The target was a glycosyltransferase from cyanobacteria (Cyanophyceae), possibly one domain of a larger protein. Its binding site comprised an exposed β-strand edge and a largely hydrophobic surface on the neighbouring helix and sheet.

Target sequence: MTHFAILAPAAIGHLNPMSVLGRELQRRGHQVTFFGVPDVEVKLRNSGLDFWSIGETEFPLGSLEEYYKQLGQLNGIAGVKFTVNWLQTSTKMLFNQAPNALRLAGIEAILVDQVTLGGGTIAEFLNLPFITICNALLINREAGVPPYFTGWDY

Starting design, a 66-residue minibinder: GLRKRTLKLIFTGPEERVAKFRDDVLAVGKGYMEAQKPPDEPVETLRYYDGSDLVVIYSFMEEVPN

Modelled complex:
Amino acid sequence: MTHFAILAPAAIGHLNPMSVLGRELQRRGHQVTFFGVPDVEVKLRNSGLDFWSIGETEFPLGSLEEYYKQLGQLNGIAGVKFTVNWLQTSTKMLFNQAPNALRLAGIEAILVDQVTLGGGTIAEFLNLPFITICNALLINREAGVPPYFTGWDY
Amino acid sequence: GLRKRTLKLIFTGPEERVAKFRDDVLAVGKGYMEAQKPPDEPVETLRYYDGSDLVVIYSFMEEVPN
């Protein structure tokens, strides 16, 4: 039995595949905990995974909806800049908060979505083995939503 | 033409620790691909050491219609 963490972006196209993999690991006798922002907790718990909240100050409940609302009002370069700033904040939050959370939870290995910036670096800092998960078929179908946050729900 | 759908699992860590869970993670990856469409068996595509850490990549490939 291994206690796995999942690190993945807060987007349905990444959350759904990662939760399926996590659920199957649970069925094989492993413990699986998703580490994420408040807005995704209900979805991950409904998928059957344990959940550990991080980034509550930077990404309080409701912040993901507000992000998509603001992004949908932007065009071109302004939209790109907004997305880059969001990613920078998210990555800083992970580096600042994930190591302590992972250590306190007793994590033994990390499932890292390939687009989770810094996930492998965090695992190496903690001296934990990790599995990078690269799923090559993602499709963006939602207007005003960046590709990073969309996927399998199409 | 056909397009390829892939799942790559890249295991990184000390070989002894990776070995504890590798087979279970591969089995889960296989089951995930079979739920979409039956895939071939995973293929080890790359293996090397980064210091004392083993890095190994397993790829599941599936052809999908255009």

The binder's first strand paired with target residues F130 to A136 through backbone hydrogen bonds, while its first helix lay across target F4 and the helix running from P17 to R28. All structures and binding effects here were model predictions, and experiments might show otherwise. Mutations always refer to the binder.

The first candidate was L7A+F21H+D24G. L7 had touched target N135, F21 had sat among target F4, A109, P129 and I131, and D24 had formed a salt bridge with target R28 and a hydrogen bond with H30. The combination was predicted to be neutral. The binder shifted, A7 and G24 made little contact, and H21 hydrogen-bonded to target T2. New packing of binder V28 on target F4, L111 and I131 may have offset the losses.

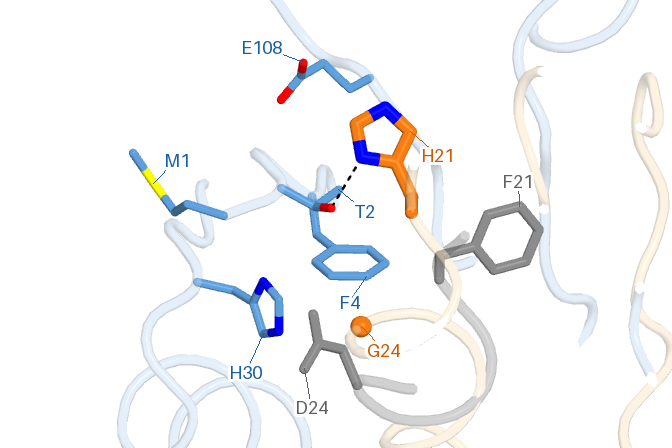
F21H and D24G near target T2, F4, H30 and E108, with the old binder laid onto the new pose (old side chains gray, new ones orange, target blue). Throughout, dashed lines are the polar contacts of just the one model drawn; the description keeps to bonds found in a majority of the models.

Next came V18I+G29A+Y32T. V18 had grazed target P129, G29 had lacked a steady partner, and Y32 had covered target P17, V20 and L21 while hydrogen-bonding to N135. The modelled interaction got much stronger, and this became the working design. The contacts hardly explained it: I18 touched nothing steadily, A29 brushed target L21, and T32 kept only V20. Alanine may have steadied the helix better than glycine, but no mutation was isolated.

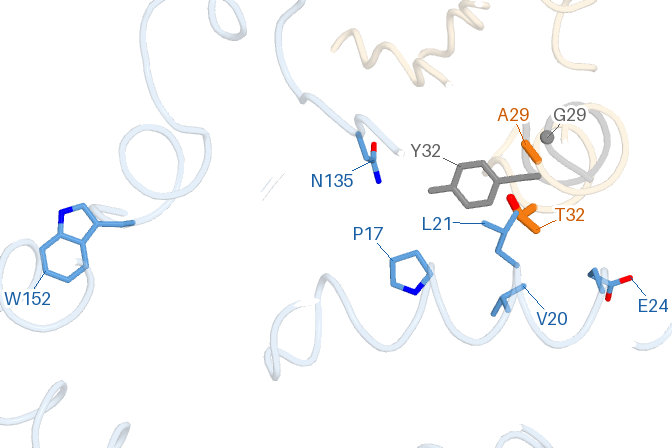
Y32T and G29A beside target P17, V20, L21 and N135.

K4Q+L9I+D24S changed the free K4, the L9 resting on target I131 and I133, and the salt-bridging D24. The predicted effect was neutral. Q4 stayed free, I9 retained only I133, and S24 still hydrogen-bonded to target H30, suggesting that the salt bridge was dispensable.

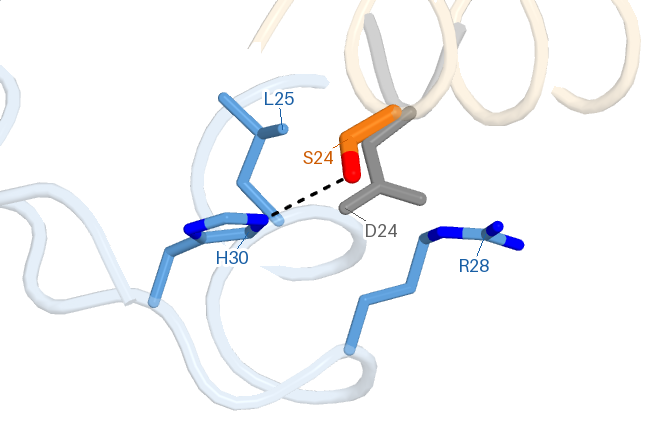
D24S with target L25, R28 and H30.

K4L alone replaced the same unpartnered lysine. Modelled binding held level. A backbone hydrogen bond to target N140 appeared, but the side chain apparently contributed little.

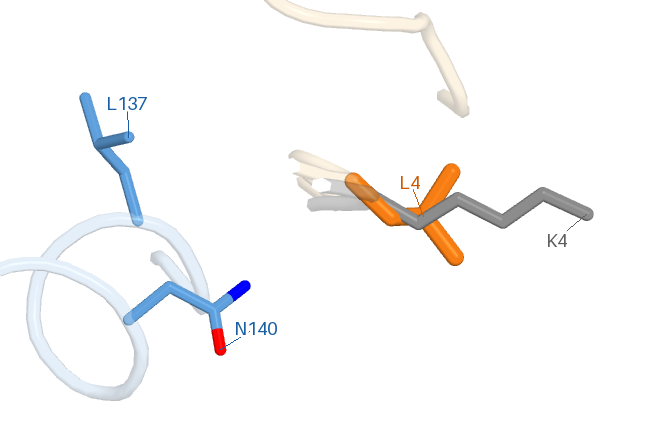
K4L near target L137 and N140.

In D24A+A27M+T32R, the old residues had engaged target R28 and H30 (D24), grazed R28 (A27) and touched V20 (T32). This too was predicted to be neutral. In a shifted pose, M27 leaned on target R28, and R32 reached V20 and I139 and formed a salt bridge with target E24. These gains may have merely balanced contacts lost elsewhere.

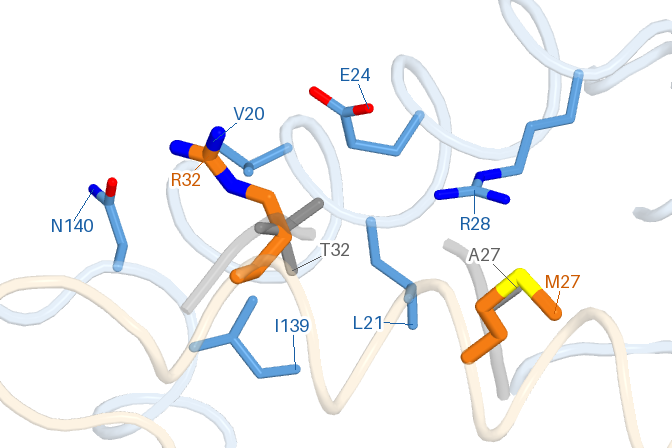
T32R and A27M with target V20, E24, R28 and I139.

F21H was then made alone, altering the ring nestled among target F4, A109, P129 and I131. The modelled interaction was essentially unchanged. Histidine kept F4 and P129, and binder K20 gained a salt bridge to target E108, perhaps compensating for the smaller, more polar ring.

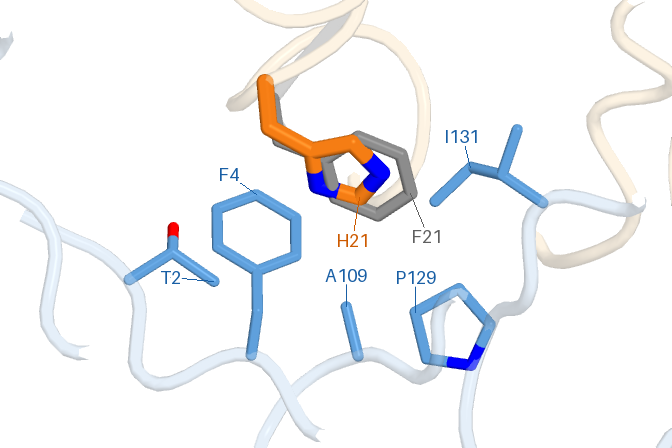
F21H among target F4, A109, P129 and I131.

T6V+L9K+T12D lay entirely in the pairing strand, where T6 and T12 had made backbone hydrogen bonds to target A136 and F130, and L9 had covered I131 and I133. It was predicted to be strongly deleterious, and no reliable binding arrangement emerged. Burying lysine against the isoleucines would be costly, and aspartate suits strands poorly, though the individual effects were not separated.

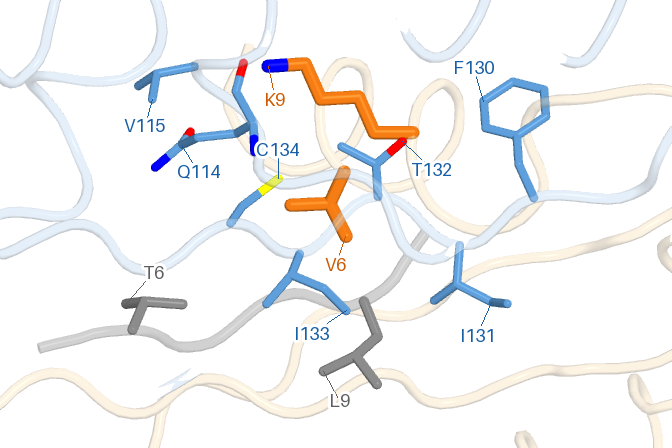
L9K and T6V along target F130 to C134, with the variant laid onto the earlier design's pose.

F11G+D24Q+V28Q replaced F11, which had rested on target I131, D24, beside target R28 and H30, and V28, which had fitted among target L21, E24, L25 and R28. The modelled interaction got much weaker, and the binder could not be placed with confidence. Loss of hydrophobic packing from both strand and helix was a plausible cause, as was glycine loosening the strand.

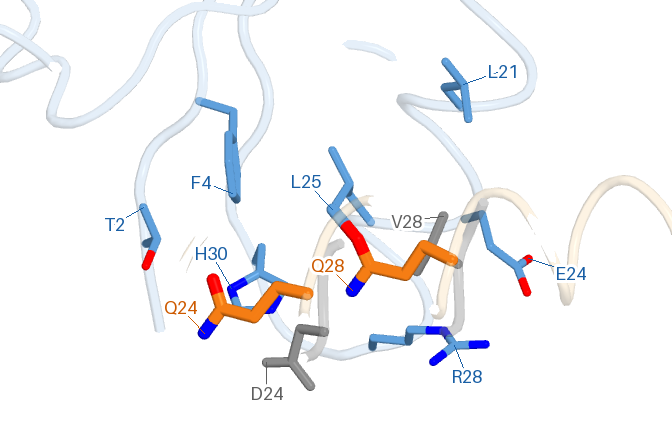
V28Q and D24Q near target L21, E24, L25, R28 and H30.

R5S shortened a side chain that had lain against target L137. The change was predicted to be neutral. S5 had no lasting contact, but the binder moved and its T6 took over L137, which may have covered the loss.

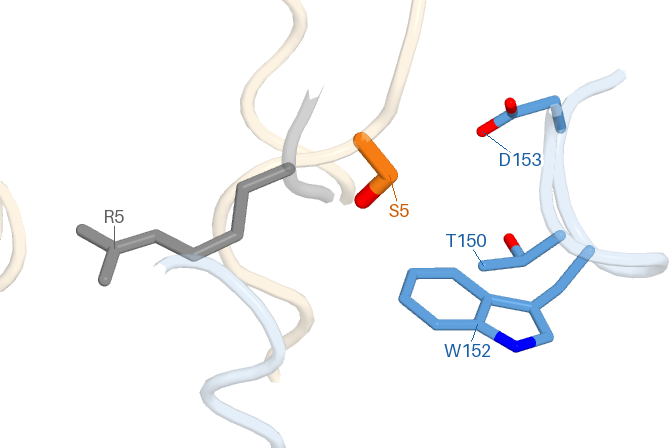
R5S near target T150, W152 and D153, with the old binder laid onto the new pose.

L9I+I10Q+A27P followed. L9 had touched target I131 and I133, I10 had covered T132 and C134, and A27 had skimmed R28. The set was predicted to be deleterious. Q10 kept the backbone hydrogen bond to T132 but lost the packing, and as the pose shifted, binder F21 left target I131 and D24 lost its salt bridge. Since L9I had been tolerated earlier, the likelier causes were the polar Q10 or proline distorting the helix.

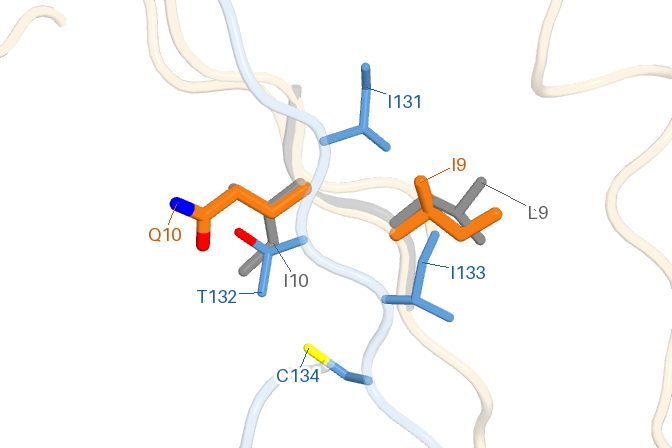
I10Q and L9I across from target I131, T132, I133 and C134.

I10V trimmed the side chain covering target T132 and C134. Predicted binding stayed about the same. V10 lost that packing but preserved the backbone hydrogen bond, so a strand-friendly, β-branched residue seemed sufficient.

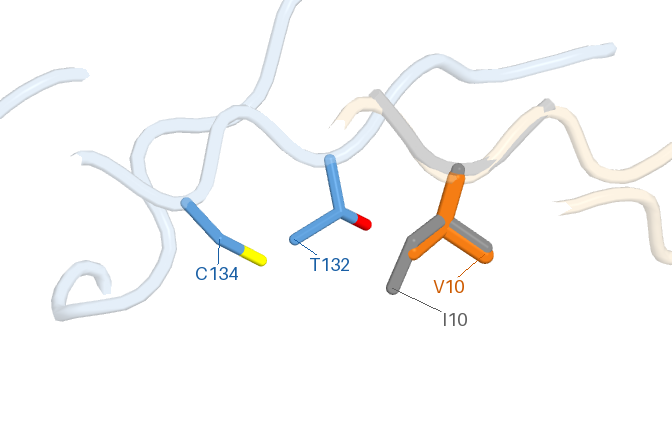
I10V opposite target T132 and C134.

D24V removed the carboxylate that had paired with target R28 and hydrogen-bonded to H30. The modelled interaction got stronger, and the mutation joined the working design. V24 packed against H30 instead. Next to target L25, a compact hydrophobic group probably cost less to bury than a charge. Glycine, serine and alanine, tried only in combinations, had brought no gain and offered less nonpolar surface.

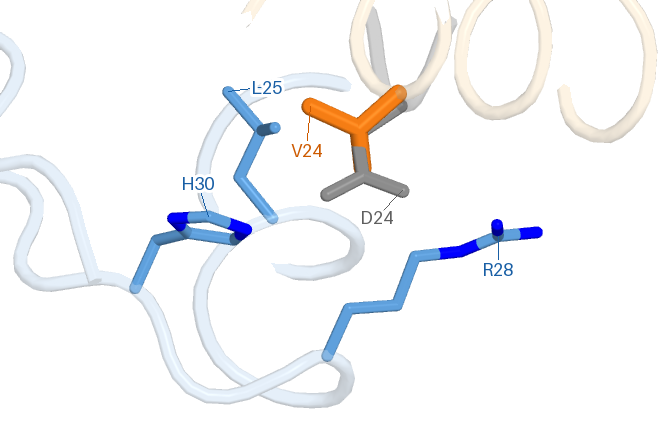
D24V beside target L25, R28 and H30.

The next candidate was L7I+I10V+R17K. In the working design, L7 had touched target I139, I10 had covered T132 and C134, and R17 had lain on P129 while hydrogen-bonding to the E108 backbone. Together the mutations were predicted to be deleterious. I7 moved to target A136, V10 kept T132, and K17 bonded to the N127 backbone instead. With I10V previously neutral alone, suspicion fell on the altered shape at position 7 or the loss of arginine's broader hydrogen-bonding group.

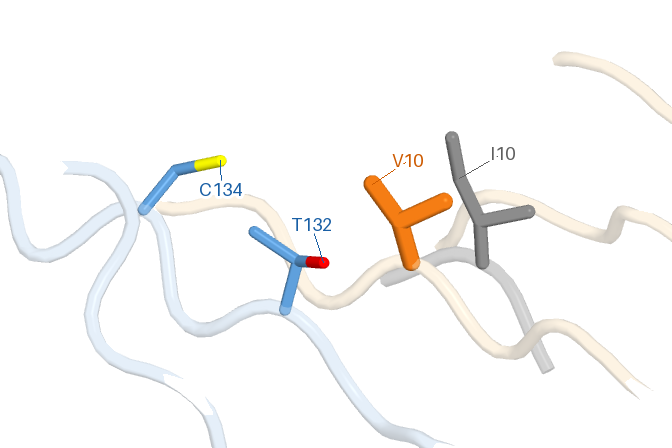
I10V with target T132 and C134.

V28Y put an aromatic ring where valine had sat among target L21, E24, L25 and R28. Modelled binding became much weaker. Y28 reached target L21 and I133 and hydrogen-bonded to N135, but the pose shifted, with binder V24 losing target H30 and V25 losing F4. The ring was probably too large for the helix to stay seated.

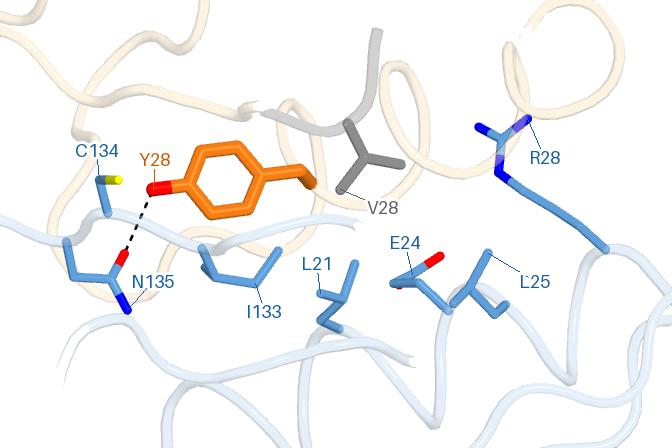
V28Y amid target L21, E24, L25, I133 and N135.

E34H changed a residue that had only brushed target I139 and N140. The prediction was neutral. H34 settled against target W152, a contact apparently too peripheral to matter.

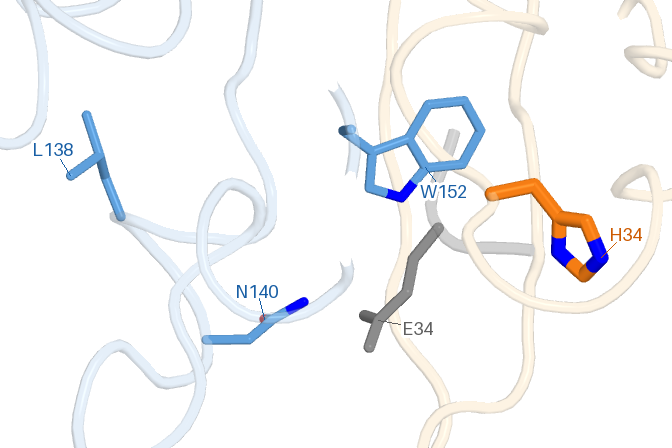
E34H near target L138, N140 and W152.

F11Q exchanged the ring on target I131 for a polar amide. It was predicted to be strongly deleterious, leaving no trustworthy model of the complex. Together with the earlier candidate containing F11G, this suggested that hydrophobic bulk was needed here, whether to cover I131 or to support the binder's own fold.

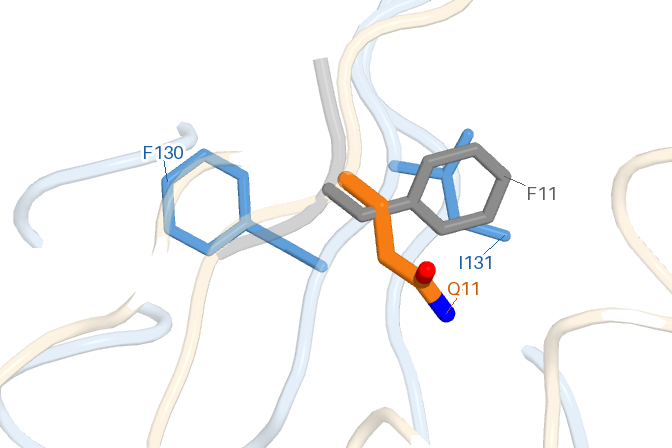
F11Q beside target F130 and I131.

L9I+V28S+E34Q altered L9 on target I131 and I133, V28 against the target helix, and E34 near target I139 and N140. The modelled interaction scarcely changed. I9 kept I133 and Q34 lay free. In a shifted pose, S28 touched target E24 and L25 and hydrogen-bonded to R28, while binder V24 gained L25 and R28. Position 28 thus seemed to tolerate polarity if the side chain stayed small.

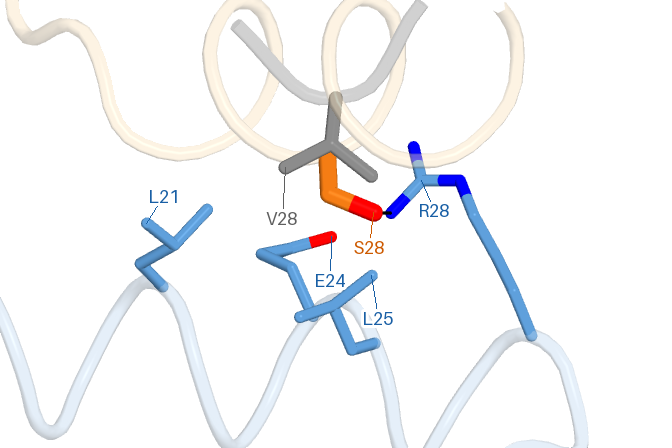
V28S with target L21, E24, L25 and R28.

T32Y restored the original tyrosine in place of a threonine that had touched only target V20. It was predicted to be beneficial and was carried forward. Y32 spread over target P17, V20 and L21, and binder V24 also gained L25 and R28. The ring probably covered this nonpolar patch better. The earlier large gain therefore more likely came from V18I or G29A than from Y32T, although the background now differed.

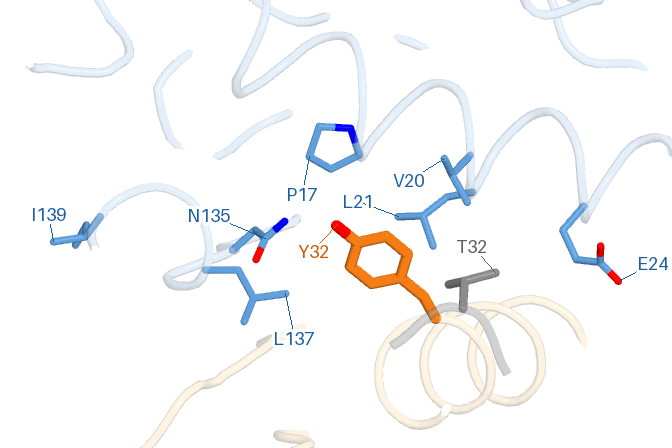
T32Y over target P17, V20 and L21.

This last working design was the best overall. It carried V18I+D24V+G29A relative to the start, had a confidently modelled interface, and was predicted to bind much more strongly.

Final design: GLRKRTLKLIFTGPEERIAKFRDVVLAVAKGYMEAQKPPDEPVETLRYYDGSDLVVIYSFMEEVPN

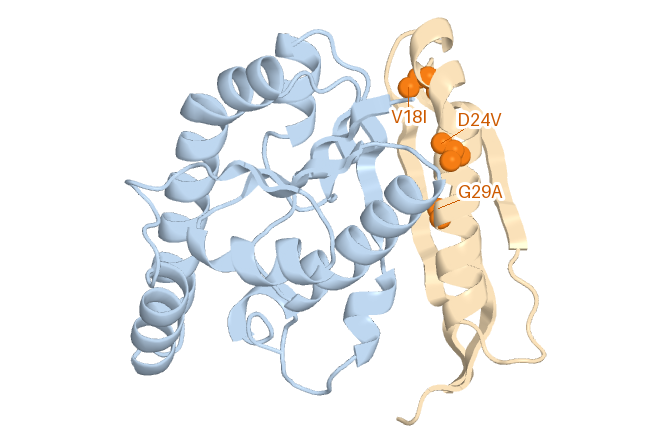
The whole final complex, with the target pale blue, the binder pale orange and side chains differing from the start as orange spheres.

The predictions favored a binder that paired its strand with target F130 to A136 through the backbones of positions 6, 8, 10 and 12. They favored hydrophobic residues at binder positions 9 and 11 over target I131 and I133, especially F11, and isoleucine or valine at 10. On the binder helix, they favored valine over aspartate at 24, a small side chain at 28, and tyrosine at 32 across target P17, V20 and L21. I18 and A29 were worth keeping together, as, more tentatively, were L7 and R17. Position 21 accepted either ring tried, while changes at 4, 5 and 34 mattered little. The clearest things to avoid were glutamine at 11 and a bulky ring at 28, with charges at 9 and 12, glycine at 11, glutamine at 10 and proline in the helix suspect from combinations only.